Q: The target is a DUF2241 domain-containing protein, with this sequence: MSGERDLDKLQRHLAPTLHPETFVYCSFPDFRLPPGLEPICTFREAEGLTAIVEQAAADRVEVPHVFKARMITLTVHSSLEAIGLLASVATSLATAGIPCNAVAAYHHDHLFVPNELADQALSVLHGIATDRASMPTAAR

The starting binder is an antibody Fv: VH: QVQLQQPGAELVKPGASVRLSCKASGYTFTDYWMYWVRQRPGQGLQSIGGIDPEDGKTNFNERFKTKATLTVDKSSSIAYLQLNSLTSEDSAVYYCTRGFLGSNSPILEYWGQGTLVTVSA VL: DIQMTQTTSSLSASLGDRVTISCRASQDVYGMLNWYQQKPDGTVKLLIYYAKKLHSGVSSRFSGSGSGTDYSLTIKNLEQEDIATYFCQQAFRKSGTFGGGTKLEIK

Backbone model:
């Protein structure tokens, strides 16, 4: 129901999963979606409706897009009130030189990283859990 | 500032090929798609297609898929349009034009001055 | 492919006038409609993108409106430098199809 709030537990059980689909970002200035996209995320901005869609759908409908990305879900159930999880994840990816765009959804945090860096991103995230698991509990 | 430099004119014979250049300066060449637009005498603008200088991926309008080839030289920041099997119908001004940052949308922000291609026997 | 129609090919107006140039798409372009100015010397520049967004450095005398298939460009307080041909262009598809253009003359 409500998610975990303890940062140490969240990091230990991060459980990142790399999705097979490629996603892209679109912006629709009149706030209407063409048929056939079925975005996994939309966000209304002043400039238009942001939509994150599968690249295959965007190319099939032939709509313009940017940022070819892969999605990594942090399968640990985090609370929306949890402190530090996204910050630690984003910092680790930034240290490795990897752009990260996050959607903190109701049940999980989802990360959109450049397609060509997806495997490296997944390794960085696995390293967070492995590093925490090898630390003595008292030292944490 | 952003500049797209094109030769002023090219004179070519029917049946020949020509390669038009567009030298970009004042910005990071690989961050923006480059597009090409044709204008025949007394006519409107026709989109030819575009190229992503980062990876060489291209988009062509259907009527130009066999007529035109788009390439880039990243090290020199030059985009090229090659036109094949020229006829008098290919006589036109050819513009290069730069898109928006990171986007494959054909929003044509900056334009070269155009190259006048004349196909004459 | 998407066809763009500017039914008025030529139009004359006086200095200080307000003029409106129309553009119709053969299908919905979802507000992804741009306007360009081509001066008599062949120089082309972007005026408006996404139907209504004024490009940087373009005079606020220019404005765009419309949605769906019907769009317009308005020029107010017409000046001598506005003598040009104006093209609409859809940016919804990669084809980036242009309208036929509307030539504006000052009488």

Where do they meet?

A: Mostly on target loops, along one stretch from S27 to P35 and another from V61 to K68. Target residues carry no prefix, while H: and L: mark the binder's heavy and light chains, numbered sequentially rather than by an antibody scheme. Every structure and binding effect here comes from computation, not experiment.

At the start, L:Y30 lies against R32 and P34, L:M32 against F28, P29 and P64, L:Y50 against P29, and L:F92 against P34 and V63. L:D28 forms a salt bridge with R32 but sits near the similarly charged D30. L:R93 hydrogen-bonds to the backbone of V61, H:N104 does the same at H65, and H:S105 rests on P64.

Q: What is the expected outcome of K to D at position H:57 with M to Y at position L:32?

A: Probably improved binding. The tyrosine keeps methionine's contacts with F28, P29 and P64 and adds a hydrogen bond to the S27 backbone. H:K57 only grazes Q55, and the aspartate has no stable partner. Elsewhere, L:R93 gains a salt bridge to E62 and a hydrogen bond to its backbone. Neither mutation can be credited alone, and both carry forward into the reference, meaning the best design so far, on which the next is built.

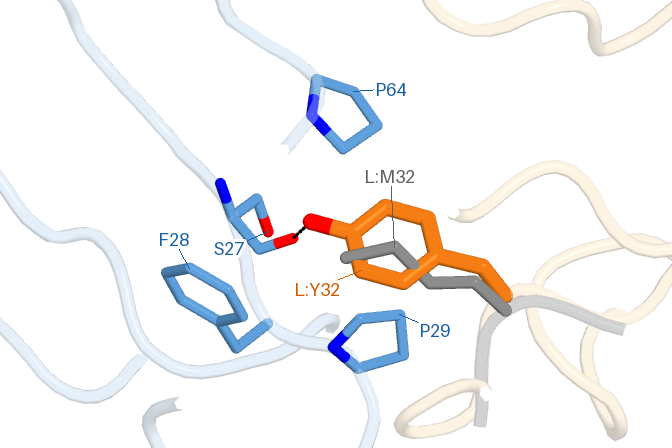
M to Y at position L:32 beside S27, F28, P29 and P64, with the old side chain gray, the new one orange and target residues blue. Each close-up shows one of several predicted models, with close polar atoms joined by dashes; a bond that most other predictions lack is treated as absent in the text.

Q: Does R to K at position L:93 with K to L at position L:94 represent an improvement?

A: No, a predicted regression, so the reference stays. Lysine at L:93 still bonds to the V61 backbone but loses arginine's salt bridge and hydrogen bond with E62. The leucine reaches P64, where L:K94 has no lasting contact, while the backbone-to-backbone bond between H:N104 and H65 disappears. The polar losses may outweigh the added packing.

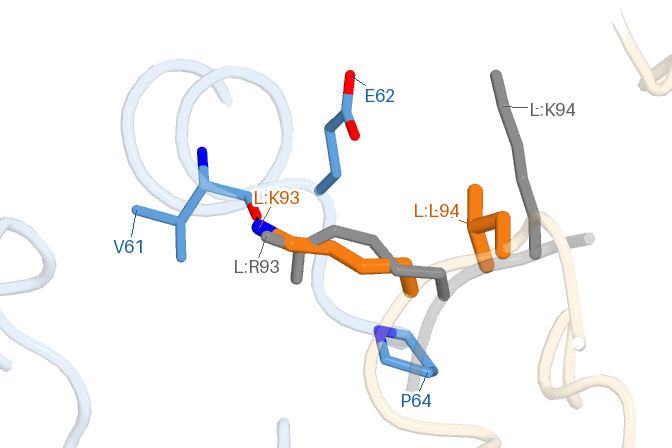
R to K at position L:93 and K to L at position L:94, with V61, E62 and P64.

Q: What consequence does G to L at position L:31 have, together with K to L at position L:94?

A: Predicted binding becomes much weaker. L:L31 settles against P29 and D30, which glycine hardly reaches. L:L94 gains contact with P64 and a backbone hydrogen bond with E62, and H:D57 pairs with K68. Against that, L:R93 loses its polar bonds to E62. These contacts do not readily explain so large a drop, and the design is set aside.

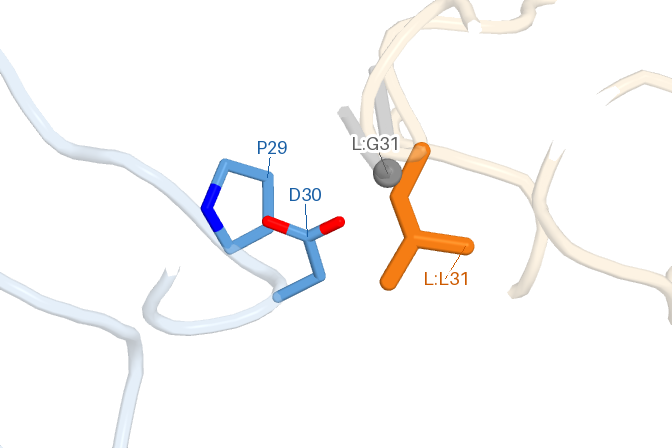
G to L at position L:31, with P29 and D30.

Q: What should we expect from Y to N at position L:32, K to T at position L:53 and R to F at position L:93?

A: Probably greatly diminished binding. The complex cannot be modelled reliably, so the new contacts are unknown. Asparagine lacks the ring that covers F28, P29 and P64, and phenylalanine cannot supply arginine's polar bonds to V61 and E62. L:K53 only brushes E47 in the reference, making it a less likely culprit, though none of the mutations is isolated.

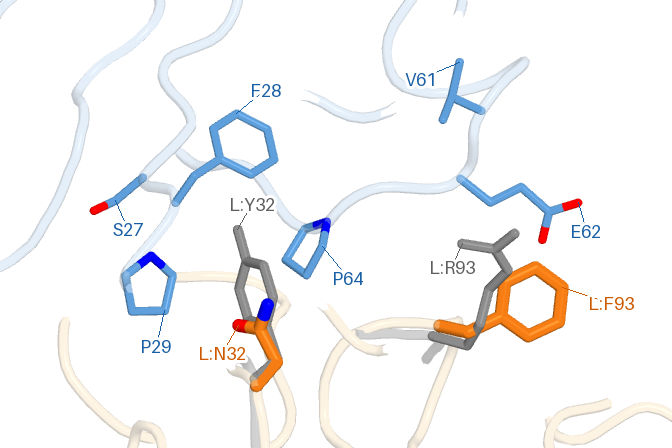
Y to N at position L:32 and R to F at position L:93, with S27, F28, P29, V61, E62 and P64.

Q: Is Y to M at position L:32 with R to K at position L:93 an improvement?

A: No; predicted binding is about the same, and the reference stands. Methionine keeps F28 and P29 but gives up P64 and the S27 hydrogen bond. Lysine still bonds to V61 and leans on E62, without the polar links to that residue. This suggests that neither the S27 bond nor the E62 salt bridge is essential.

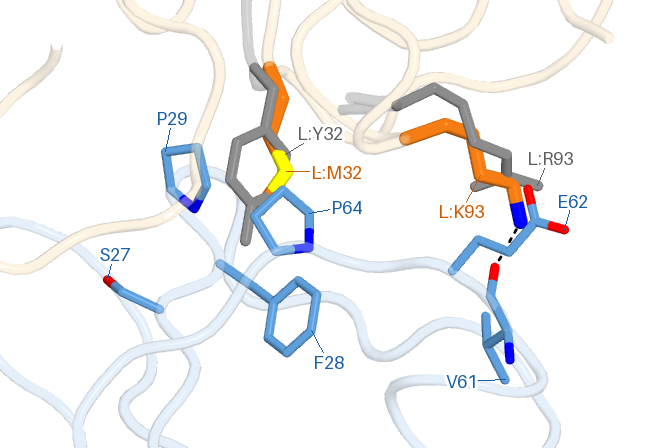
Y to M at position L:32 and R to K at position L:93, with S27, F28, P29, V61, E62 and P64.

Q: What happens with G to D at position H:102, Y to N at position L:30 and G to A at position L:31?

A: Binding is predicted to become much weaker. Asparagine trades tyrosine's packing against R32 and P34 for a hydrogen bond to the R32 backbone. Alanine adds contact with P29 and D30, H:D57 pairs with K68, and H:102 remains at the fringe near V66. Losing the aromatic ring is a plausible cause, since such rings sit well on proline, but replacing either glycine could also strain a loop.

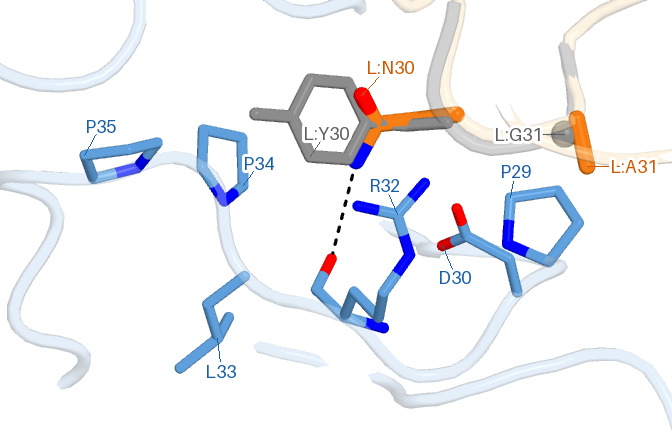
Y to N at position L:30 and G to A at position L:31, with P29, D30 and R32 through P35.

Q: What is the likely outcome of S to Y at position H:103, D to N at position L:28 and Y to H at position L:32?

A: Probably diminished binding. Histidine keeps the S27 bond and P29 but loses F28 and P64, and neutralizing L:28 removes the R32 salt bridge. H:Y103 meets V66 more fully than serine does, yet H:N104 loses its hydrogen bonds to H65 and H:S105 leaves P64. New contacts of L:Y30 with F28 and L:Y50 with E47 apparently fail to compensate.

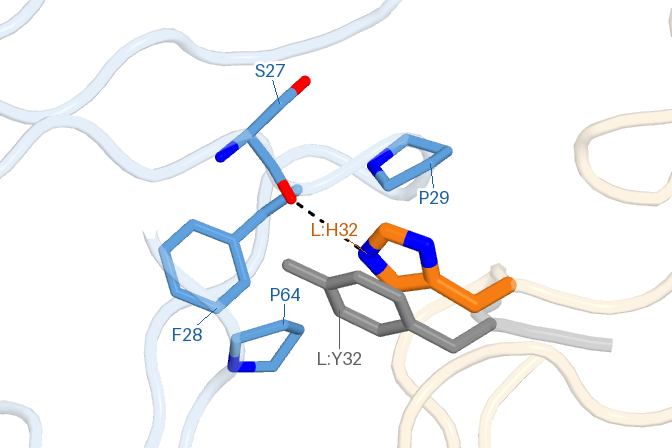
Y to H at position L:32, with S27, F28, P29 and P64.

Q: Does binding improve with S to A at position H:105, Y to M at position L:30 and Y to E at position L:32?

A: No, the prediction is a large regression, with no trustworthy bound arrangement to inspect. The mutations remove the rings covering R32, P34, F28 and P29 and alter the serine beside P64. Glutamate also brings a charge to a largely nonpolar patch, which is probably costly, though its share cannot be separated.

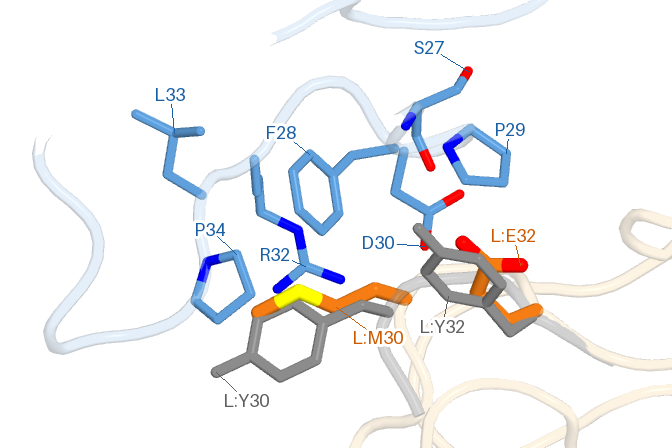
Y to M at position L:30 and Y to E at position L:32, with S27 through D30 and R32 through P34.

Q: What follows from N to D at position H:104, S to A at position H:105 and G to K at position L:31?

A: Computed binding becomes far weaker, and again the binder's placement is uncertain. In the reference, H:N104 bonds to the H65 backbone, H:S105 touches P64 and L:G31 skims P29 and D30. Aspartate's side chain cannot donate a hydrogen bond as asparagine's can, and lysine needs far more room than glycine. Either could matter, as could the lost serine hydroxyl.

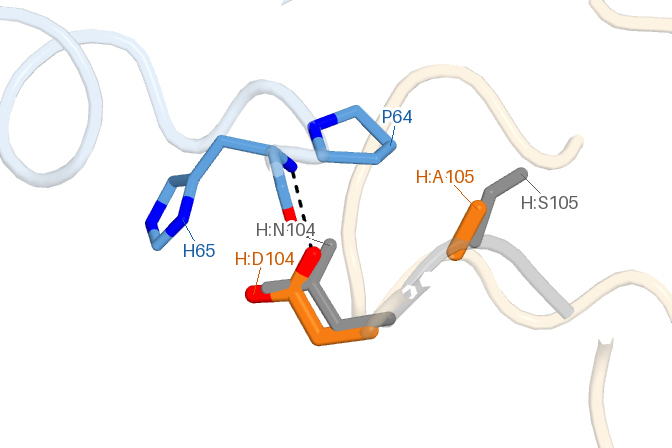
N to D at position H:104 and S to A at position H:105, with P64 and H65.

Q: What is expected from G to L at position L:31, Y to M at position L:32 and K to L at position L:94?

A: Probably improved binding, and this design becomes the reference. L:L31 fills out glycine's slight contact with P29 and D30, while L:M32 holds P29 and P64 but lets go of S27 and F28. Unlike the lysine, L:L94 lies along E62, V63 and P64 and bonds backbone to backbone with E62. H:D57 gains the K68 salt bridge, and L:R93 loses its polar bonds to E62.

The earlier design with both leucines, which fares much worse, differs only in having tyrosine at L:32. Methionine therefore makes the difference in this setting, perhaps because a flexible chain accommodates the leucines better than a rigid ring.

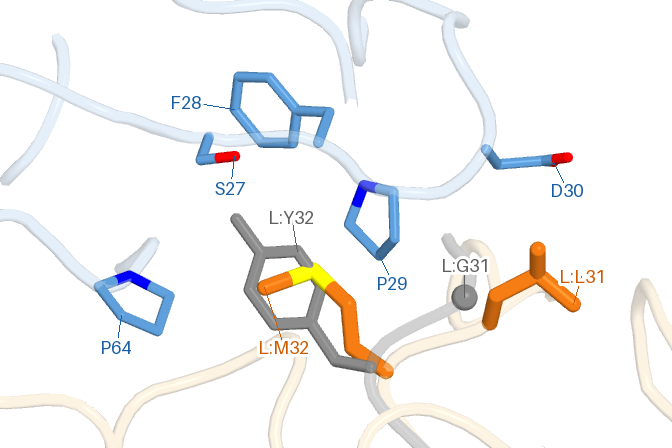
Y to M at position L:32 and G to L at position L:31, with S27 through D30 and P64.

Q: Is it an improvement to make L to V at position H:101, D to S at position L:28 and Y to D at position L:30?

A: No, a large predicted regression. Serine drops the R32 salt bridge, and L:D30 abandons R32 and P34 to sit by P29 and the target's D30, where like charges probably repel. L:L31, L:M32 and L:Y50 each lose some packing. H:101 has no stable contact either way. Elsewhere, H:D52 gains K68 and H:D57 gains Q55, but H:E54 approaches the acidic E116.

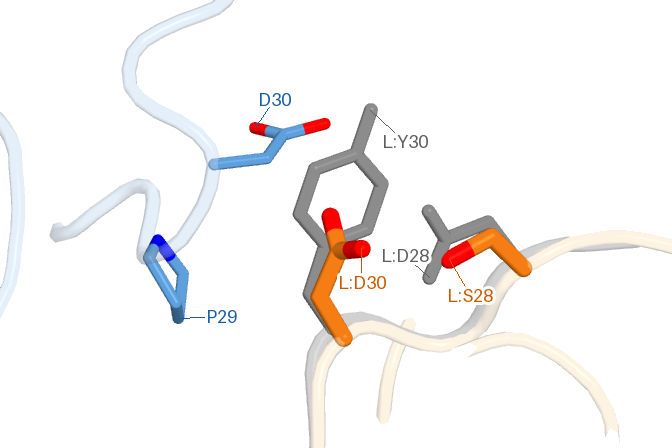
Y to D at position L:30 and D to S at position L:28 near the target's P29 and D30, with the old binder overlaid on the new pose.

Q: What consequence do F to P at position H:100, E to L at position H:109 and L to I at position L:94 have?

A: Predicted binding becomes stronger, and all three enter the reference. Isoleucine keeps leucine's backbone bond and its packing with E62 and P64, though not V63. Neither heavy-chain position engages the target steadily before or after, but between them H:S103 gains a hydrogen bond to the H65 backbone as H:N104 loses its packing there. The loop may be reshaped indirectly, although the contacts do not reveal which mutation helps.

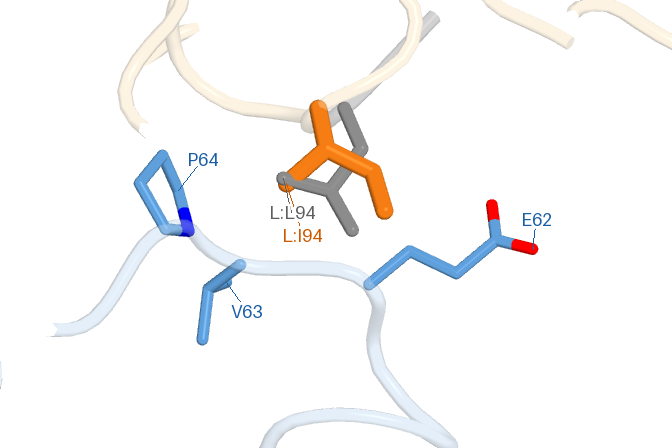
L to I at position L:94, with E62, V63 and P64.

Q: What is the expected outcome of S to G at position H:103 with Y to W at position L:30?

A: Probably diminished binding. Tryptophan extends tyrosine's coverage of R32 and P34 to L33 and P35, while glycine loses serine's bond to H65 and most of its contact with V66. That loss, or a floppier loop, may be responsible, so tryptophan's own effect remains open.

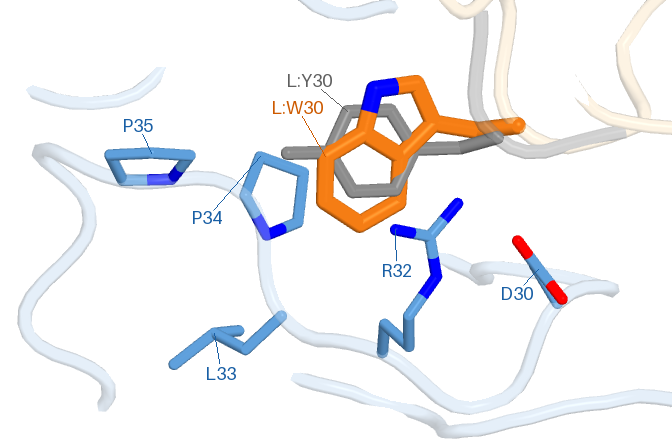
Y to W at position L:30, with the target's D30 and R32 through P35.

Q: Does D to E at position H:55 with L to Y at position L:31 improve matters?

A: No, a large regression is predicted. Glutamate keeps the K68 salt bridge that H:D55 makes in the reference, but its longer chain brings negative charge near E116. Tyrosine touches D30 yet loses leucine's contact with P29. Repulsion and a poorer fit could both contribute.

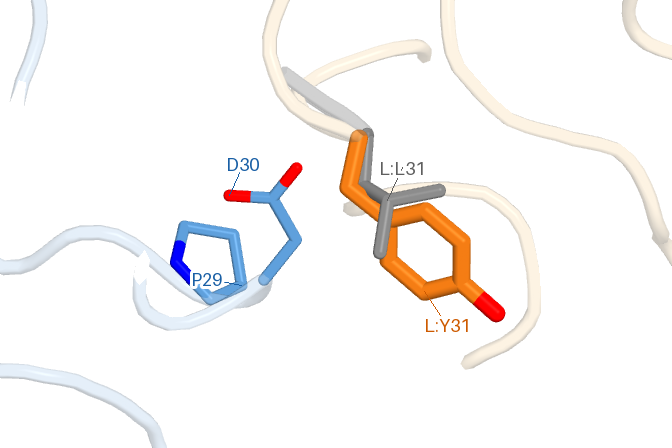
L to Y at position L:31, with P29 and D30.

Q: What effect comes of I to N at position H:107, R to K at position L:93 and I to L at position L:94?

A: Essentially none; predicted binding is about unchanged, and the reference is kept. H:107 has no persistent target contact in either form. Lysine matches arginine's contacts with V61 and E62, and leucine matches isoleucine's while adding V63. These conservative swaps appear to be tolerated here.

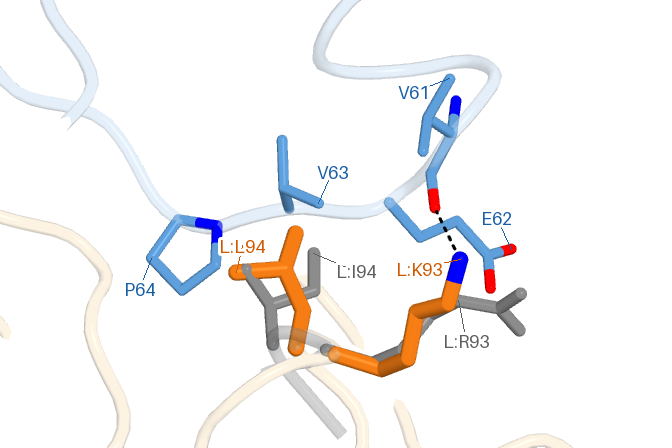
I to L at position L:94 and R to K at position L:93, with V61 through P64.

Q: Which design is best overall?

A: The one carrying K to D at position H:57, F to P at position H:100, E to L at position H:109, G to L at position L:31 and K to I at position L:94, with the original methionine back at L:32. It is predicted to bind far better than the start, and its interface is modelled with confidence. Its sequence is: VH: QVQLQQPGAELVKPGASVRLSCKASGYTFTDYWMYWVRQRPGQGLQSIGGIDPEDGDTNFNERFKTKATLTVDKSSSIAYLQLNSLTSEDSAVYYCTRGPLGSNSPILLYWGQGTLVTVSA VL: DIQMTQTTSSLSASLGDRVTISCRASQDVYLMLNWYQQKPDGTVKLLIYYAKKLHSGVSSRFSGSGSGTDYSLTIKNLEQEDIATYFCQQAFRISGTFGGGTKLEIK

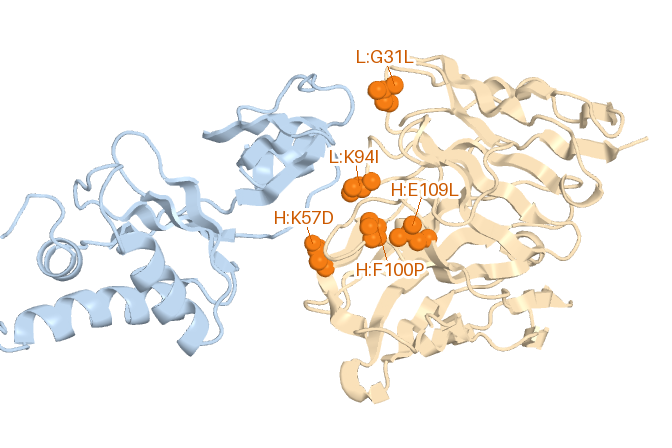
The whole final complex, with the target pale blue, the binder pale orange and side chains that differ from the start as orange spheres.

Q: What does this target want from a binder?

A: The predictions favor nonpolar cover for its loop prolines: L:Y30 and L:F92 on P34, L:L31, L:M32 and L:Y50 on P29, and isoleucine or leucine at L:94 on P64. These choices are linked, as leucines at L:31 and L:94 do well with methionine at L:32 and poorly with tyrosine.

They also favor hydrogen bonds to the target's backbone, from H:S103 and H:N104 to H65, arginine or lysine at L:93 to V61, and the L:94 backbone to E62. Aspartates at H:55 and H:57 complement K68, and L:D28 complements R32.

The predictions argue against acidic side chains at L:30, L:32 or H:104, a longer acid near E116, tyrosine or lysine at L:31, and giving up L:Y30 or the serines at H:103 and H:105. Each of those warnings comes from combined mutations, so none is established for a single residue alone.